The target is a NUDIX hydrolase from Microbacteriaceae, possibly a single domain of it: MRPDETLVQVTKNAPWLPAGGRAEAFRGGIPPHPMSMVRLLLVRGDEAFCVPRPESGRLDLPTRITGEDDPTGLQTVATLAHDVIGALCDLTFVGAVRNVVATGTADYAWPTPEAHFGLWTTAADPAIEGEWLTIAGEASSLREKHWYPIVAGVGAG

The starting binder is a nanobody (VHH): EVQVVESGGGLVQPGGSLRLSCAASGFSLGTPGYIMGWYRQAPGNQHERVAIISSDGASQYPDSVKGRFTISRDNAKNTGYLQMNSLKSEDTAVYYCAAWEIDGPRPSYWGQGTQVTVSS

Here is the predicted structure of the unmutated complex.
């Protein structure tokens, strides 16, 4: 755990990770490395802006993988935000999910022993097509997302 | 039908180079939200990731191949590539092309594999 991070959830033996892997969701701090993926959280009231995935149609936040030359994801999230919003904007790092998976684990797409999946926000509106999904409430489909613990309770107020 | 098919494997001496191709059909590699990648499997081992690339060109590599392997893609041909330089005997494996949605934990589609053998 890094300084100024607030750990909000630990899922030991997470079922979406290889055996023995854990996921740690945290708020705050600075963008950690290695950053594997960046997500953009645009909020309107208690709703988040989501876009469909190309095969499943599953709605989730705008998302992009990072390149080798961007280990904290800052360049990648700026490009993502520009593509979604159509303008330059100030971005705030909210937190990340940290996957902790043993080195040498097969059939695992991300760096070991740690990989990070970061969440940024801004006050700007999207300029692309998408759907607004409720964040809070038992019926929210966003509750199943791995990043959801980072924002749990934000819409409550 | 969604397919990815590898080609370009072969026998090469240590220090040599080889370029693998991955032809996609039934979907477009350029569609935002898709990732394609290369994995390899040596006898007795599980699959190891050797490169991934997003539809917008961002790429990632493990330390074992970083600086030696380069993943790329040609959207007009719907084809991905793996340029392998400075090959070592440890790179001997069956190489697989794979593709999936950006949020997927594991590849959805796998090719049949192409053998790469690095031997003097």
């Amino acid at each position: 755990m890094r300084p100024d991070e607030t750990l909000v959830q630990v899922t030991k033996n997470a079922p979406w990770l290889p055996a023995g892997g854990r996921a740690e969701a945290f708020r705050g701090g600075i963008p950690p490395h290695p950053m594997s993926m960046v997500r953009l959280l645009l909020v309107r009231g208690d709703e988040a802006f989501c876009v469909p995935r190309p095969e499943s149609g599953r709605l989730d936040l705008p998302t992009r993988i990072t390149g080798e030359d961007d280990p904290t994801g800052l360049q990648t999230v700026a490009t993502l935000a520009h593509d979604v919003i159509g303008a330059l904007c100030d971005l705030t790092f909210v937190g990340a999910v940290r996957n902790v998976v043993a080195t040498g684990t097969a059939d695992y797409a991300w760096p070991t022993p740690e990989a990070h999946f970061g969440l940024w926000t801004t006050a700007a509106d999207p300029a692309i097509e998408g759907e607004w999904l409720t964040i809070a409430g038992e019926a929210s489909s966003l509750r199943e997302k791995h990043w959801y613990p980072i924002v749990a309770g934000v819409g409550a107020g | 039908e969604v397919q990815v098919v590898e080609s370009g494997g072969g026998l090469v001496q240590p220090g040599g180079s080889l370029r693998l191709s991955c032809a996609a059909s039934g979907f477009s590699l350029g569609t935002p939200g898709y990732i394609m990648g290369w994995y390899r499997q040596a006898p007795g081992n599980q699959h190891e990731r050797v490169a991934i690339i997003s539809s917008d060109g961002a790429s990632q590599y493990p330390d074992s191949v970083k600086g030696r392997f380069t993943i790329s893609r040609d959207n007009a041909k719907n084809t991905g590539y793996l340029q392998m330089n400075s090959l070592k005997s440890e790179d001997t494996a069956v190489y697989y092309c794979a593709a999936w949605e950006i949020d997927g934990p594991r590849p959805s589609y796998w090719g049949q594999g192409t053998q790469v053998t690095v031997s003097s």

The site spans strands and loops of the target. It includes a charged cluster (Arg39, Arg53 and Asp60), nonpolar surfaces at Met37, Pro54, Ile65 and Trp110, and the acidic loop residues Glu55 and Glu68. Residues are numbered sequentially along each chain, with no antibody numbering scheme. All structures and changes in binding come from computation, not experiment. Each candidate is made from, and compared with, the best design so far, called the incumbent.

Q: In the binder's CDR2, Tyr61 lies against target Glu68 and hydrogen-bonds to it through the backbone. What does Tyr61Arg do?

A: It is predicted to stabilize the complex, and the candidate becomes the incumbent. Arg61 forms a salt bridge with target Glu68. Elsewhere, binder Ile35 settles against target Ile65, and binder Asp103 against target Arg53. The charge pair may help in this setting, though the added packing could matter as much.

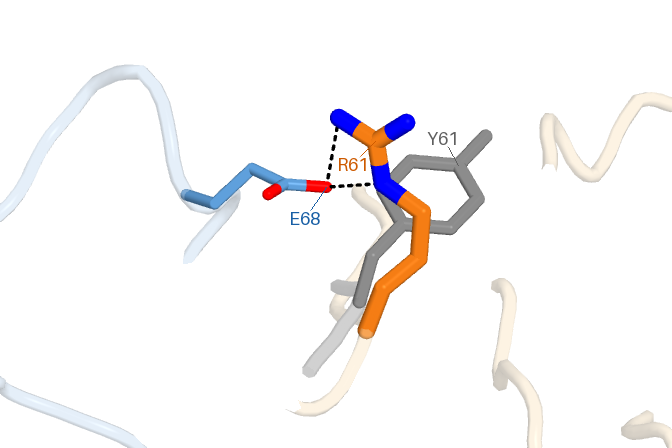
Tyr61Arg beside target Glu68, with the old side chain in gray, the new one in orange and the target in blue. Each close-up shows one of several predicted models, with close polar atoms joined by dashes; only those that persist from model to model count as bonds in the text.

Q: Binder Ile102, in CDR3, nestles among target Met37, Arg53, Thr63, Arg64 and Ile65. How does Ile102Asn fare?

A: This candidate is expected to be a far weaker binder, so the incumbent stays. No reliable bound arrangement emerges from which to read new contacts. Asparagine is similar in size but polar, which suggests that this hollow needs a nonpolar side chain.

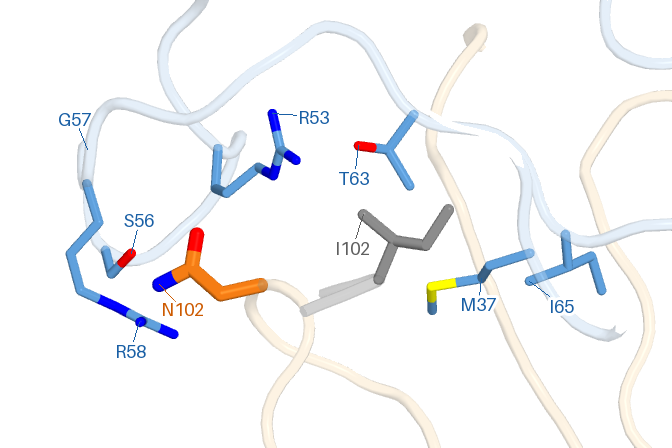
Ile102Asn laid onto the earlier design's pose, among target residues including Met37, Arg53, Thr63 and Ile65.

Q: Ser54, in the binder's CDR2, rests on target Ile65. What follows from Ser54Gly?

A: The edit is predicted to boost binding and is carried forward. Gly54 only grazes target Ile65, and a backbone hydrogen bond between binder His47 and target Asp107 disappears. These contacts do not explain the gain. Glycine may relieve crowding or let the loop bend more comfortably.

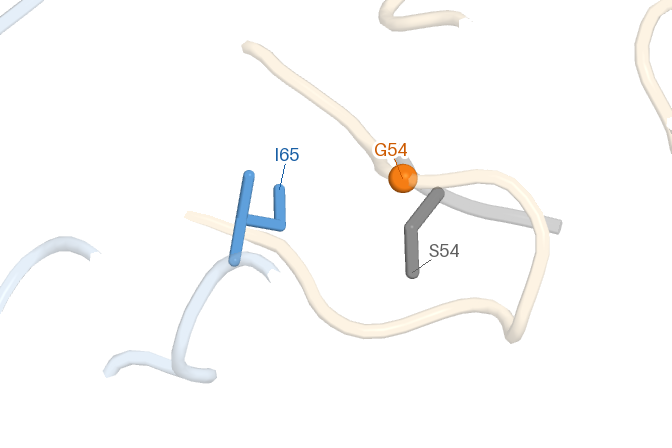
Ser54Gly next to target Ile65.

Q: Binder Asp103, in CDR3, forms salt bridges with target Arg39 and Arg53 but also sits near the like-charged target Asp60. What happens when Asp103Lys reverses its charge?

A: The candidate scores far below the incumbent and is dropped. Lys103 pairs with target Asp60 and still leans on Arg53, but its positive charge now lies close to both target arginines. Their repulsion probably outweighs the new salt bridge.

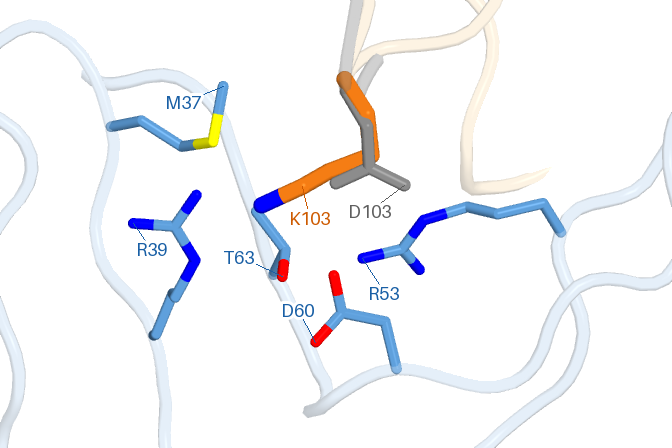
Asp103Lys with target Met37, Arg39, Arg53, Asp60 and Thr63.

Q: Binder Gly54 has only glancing contact with target Ile65. What is the effect of Gly54Phe?

A: It is predicted to destabilize the complex severely, and glycine is retained. The model cannot place this candidate on the target with confidence. With glycine ahead of serine and phenylalanine far behind, the likely reason is a shortage of room at this point in CDR2.

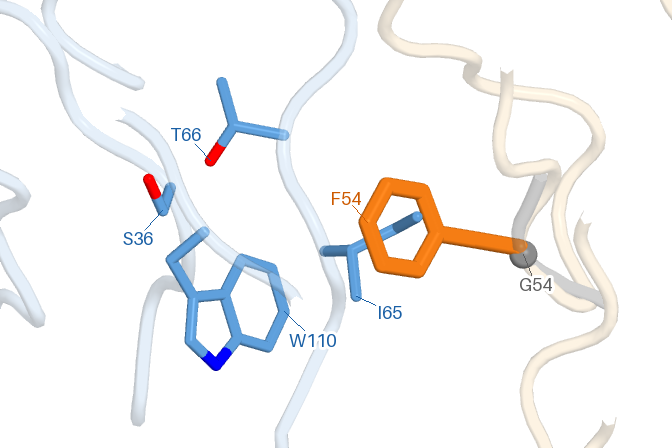
Gly54Phe superimposed on the earlier design's pose, near target Ser36, Ile65, Thr66 and Trp110.

Q: Ile52, also in the binder's CDR2, presses against target Trp110. How does Ile52Trp compare?

A: A weaker binder is expected, so Ile52 stays. Trp52 touches both Ala109 and Trp110 of the target. Among other shifts, binder Tyr34 gains a hydrogen bond to target Glu55, while binder Gln46 loses contact with target Ala106. The bulky ring may nudge the interface out of register, at a cost that its wider reach does not repay.

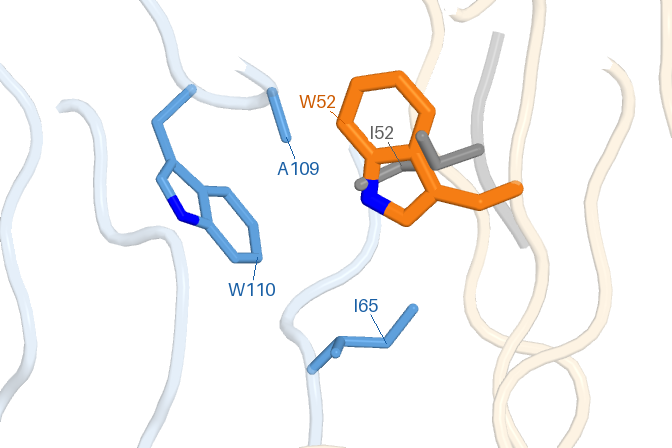
Ile52Trp with target Ile65, Ala109 and Trp110.

Q: In CDR1, binder Tyr34 lies across target Pro54 and Glu55. What does Tyr34His bring?

A: The edit is predicted to diminish binding and is set aside. His34 keeps both contacts and adds a hydrogen bond to target Glu55. Its smaller, more polar ring may be a poorer partner for the nonpolar proline.

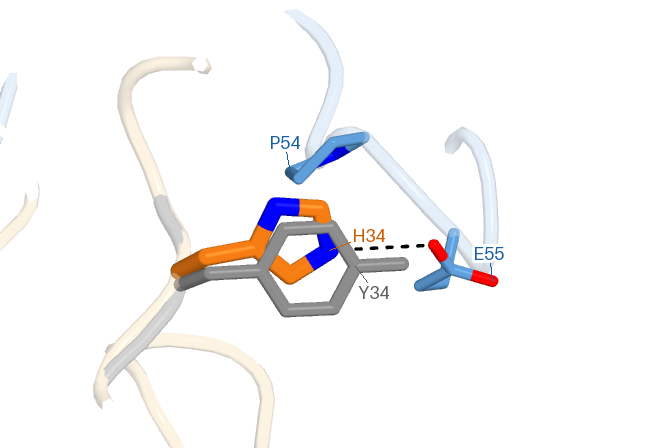
Tyr34His beside target Pro54 and Glu55.

Q: What about Tyr34Arg, which replaces the same binder tyrosine over target Pro54 and Glu55?

A: It scores below the incumbent, which keeps its tyrosine. Arg34 touches both target residues and forms a salt bridge with Glu55. Charged groups must shed water to pair up, and that cost, with a poorer match to the proline, could exceed the benefit.

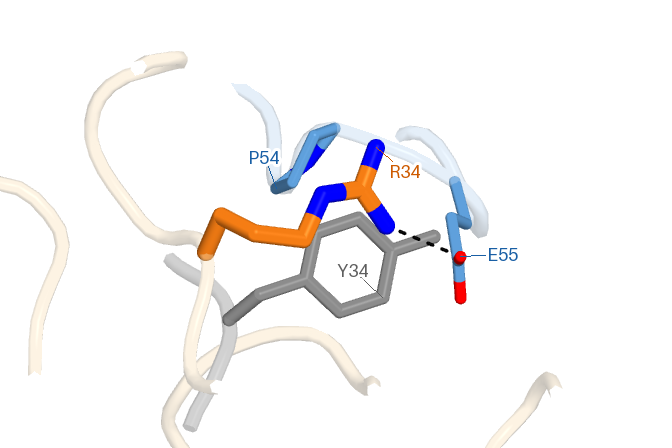
Tyr34Arg beside target Pro54 and Glu55.

Q: In the binder's CDR3, Gly104 brushes target Trp110, and Pro105 shares a backbone hydrogen bond with target Ala109. What comes of Gly104Lys + Pro105Asn?

A: The pair is predicted to stabilize the complex, and both edits enter the incumbent. Asn105 keeps the backbone bond, and it also lies against target Trp110 and hydrogen-bonds to it. Lys104 hardly meets that tryptophan, while binder framework residue Tyr39 gains contact with target Asp107. The Asn105 contacts offer a plausible explanation, but neither edit is tested alone, so neither can take the credit.

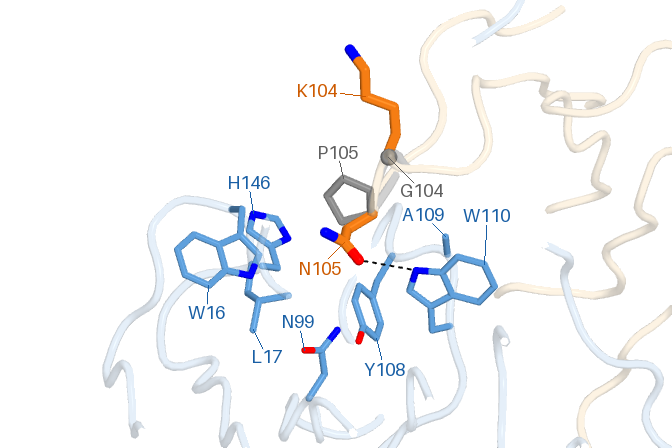
Gly104Lys + Pro105Asn among target residues including Trp16, Tyr108, Ala109 and Trp110.

Q: Binder Asp103 still bridges to target Arg39 and Arg53, close to target Asp60. What if Asp103Gly removes its side chain?

A: Predicted binding is essentially unchanged, and the incumbent stands. Gly103 loses the salt bridges and merely skims target Met37, while binder Arg49 and Asp56 gain contacts with target Pro111 and Arg64, respectively. Those gains and relief from target Asp60 may offset the loss. The lysine's penalty therefore seems to come from its own charge or bulk more than from the missing aspartate.

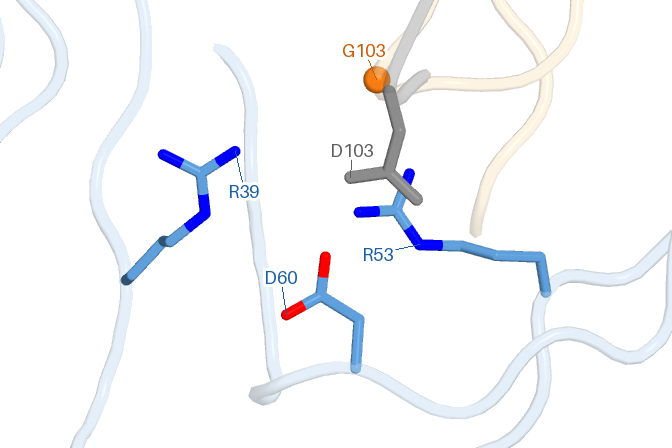
Asp103Gly with target Arg39, Arg53 and Asp60.

Q: Ile35, in the binder's CDR1, touches target Ile65 and Trp110. How does Ile35Val do?

A: It scores about level with the incumbent and is not adopted. The shorter valine reaches target Ile65 but no longer Trp110. Binder Tyr39 also parts from target Asp107, as binder Asp56 meets target Arg64. A branched nonpolar side chain against target Ile65 appears to be enough.

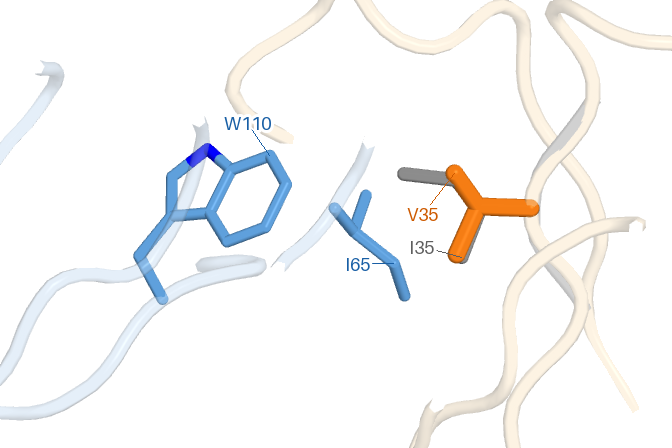
Ile35Val near target Ile65 and Trp110.

Q: Binder Arg61 holds target Glu68 by a salt bridge and a backbone hydrogen bond. What does Arg61Tyr, a return to the starting residue, do now?

A: It is predicted to leave the complex about as stable as before, and Arg61 remains. Tyr61 simply rests on target Glu68, while binder Arg49 and Gln60 gain hydrogen bonds to the target's Ala109 backbone and Thr66, respectively. These may compensate, and arginine's earlier advantage apparently depends on the rest of the design.

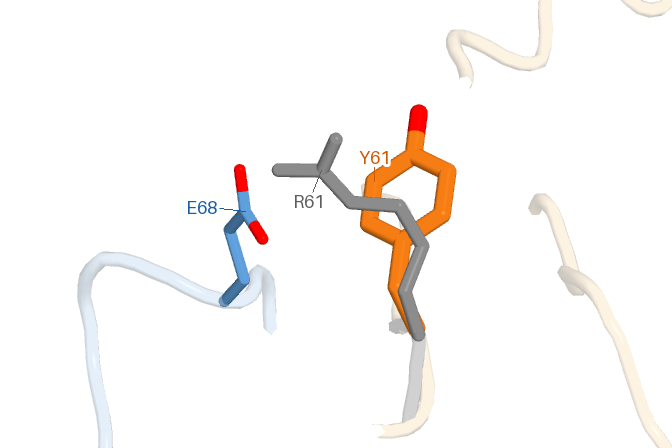
Arg61Tyr beside target Glu68.

Q: In CDR3, binder Asn105 hydrogen-bonds to target Ala109 and Trp110, and binder Pro107 lightly touches target Asp107. What results from Asn105Arg + Pro107Ala?

A: Together they are predicted to diminish binding sharply, and neither is kept. Arg105 turns instead to target Trp16 and the backbone of Pro15, and Ala107 makes no lasting contact. Binder Tyr34, Ile35 and Tyr39 lose their packing against target Glu55, Trp110 and Asp107, respectively. The redirected side chain, the loss of proline's rigidity, or both could be responsible.

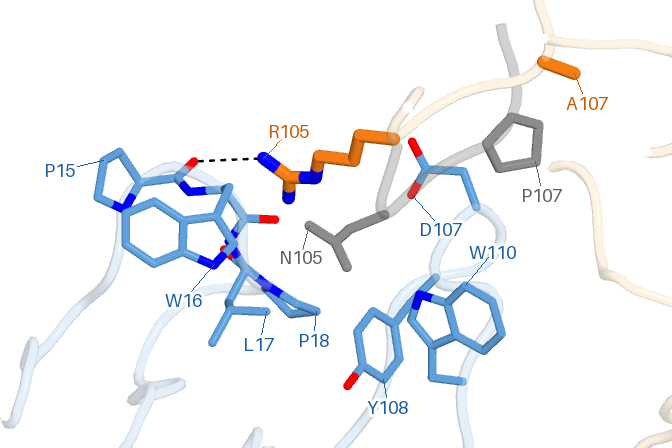
Asn105Arg + Pro107Ala among target residues including Pro15, Trp16, Asp107 and Trp110.

Q: With binder Arg61 paired to target Glu68, what difference does Arg61His make?

A: The candidate is expected to be a comparable binder, leaving the incumbent in place. His61 keeps the backbone hydrogen bond, lies against target Glu68 and hydrogen-bonds to it through the side chain too. Binder Arg49 also gains a bond to the backbone of target Ala109. The glutamate seems to accept several kinds of partner.

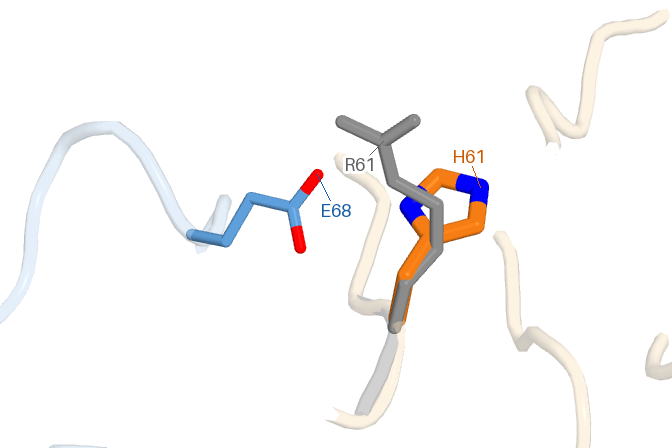
Arg61His beside target Glu68.

Q: Binder Tyr34 still covers target Pro54 and Glu55. Where does Tyr34Leu land?

A: It scores roughly even with the incumbent, so tyrosine stays. Leu34 touches only target Pro54, and binder Glu101 loses its own contact with that proline. Since leucine is tolerated where histidine and arginine fall short, nonpolar contact with the proline probably matters more here than bonding to the glutamate.

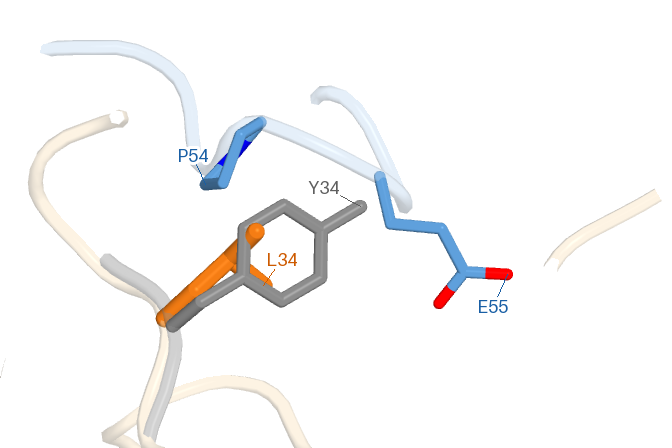
Tyr34Leu beside target Pro54 and Glu55.

The best design overall carries Ser54Gly + Tyr61Arg + Gly104Lys + Pro105Asn. Its interface is modelled with confidence, and it is expected to be a far stronger binder than the starting nanobody.

Its sequence is: EVQVVESGGGLVQPGGSLRLSCAASGFSLGTPGYIMGWYRQAPGNQHERVAIIGSDGASQRPDSVKGRFTISRDNAKNTGYLQMNSLKSEDTAVYYCAAWEIDKNRPSYWGQGTQVTVSS

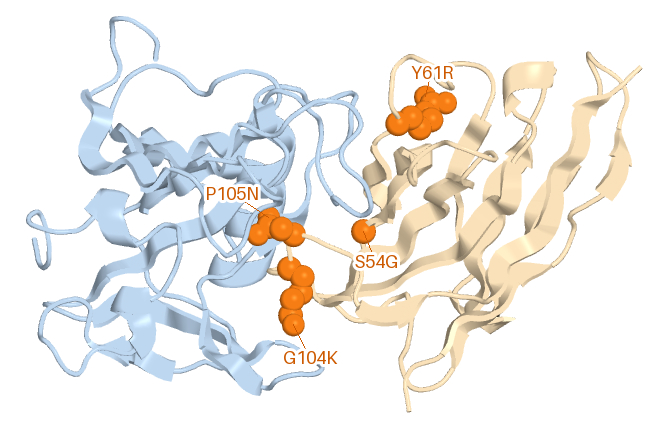
The whole final complex, with the target in pale blue, the binder in pale orange and the side chains that differ from the start as orange spheres.

Against this target, the predictions favor an interface built on closely fitting nonpolar side chains. Binder Ile102 sits among target Met37, Arg53 and the strand from Thr63 to Ile65, while binder Ile35 and Ile52 cover target Ile65 and Trp110. Valine also serves at binder position 35, position 54 does best with glycine, and position 34 suits tyrosine or leucine against target Pro54.

Around that core, the predictions favor binder Lys104 and Asn105 as a pair, with Pro107 retained, facing the target loop that carries Ala109 and Trp110. Binder position 61 can meet target Glu68 with arginine, histidine or tyrosine in the final setting, and position 103 accepts aspartate or glycine. Binder Ser59, Gln60, Glu101 and Tyr109 supply further hydrogen bonds, though no edit tests them.

The predictions argue against a binder with polar asparagine at 102, a positive charge at 103, large rings at 52 or 54, histidine or arginine at 34, or Asn105Arg + Pro107Ala. On this surface, an added hydrogen bond or salt bridge is not enough by itself to improve predicted binding.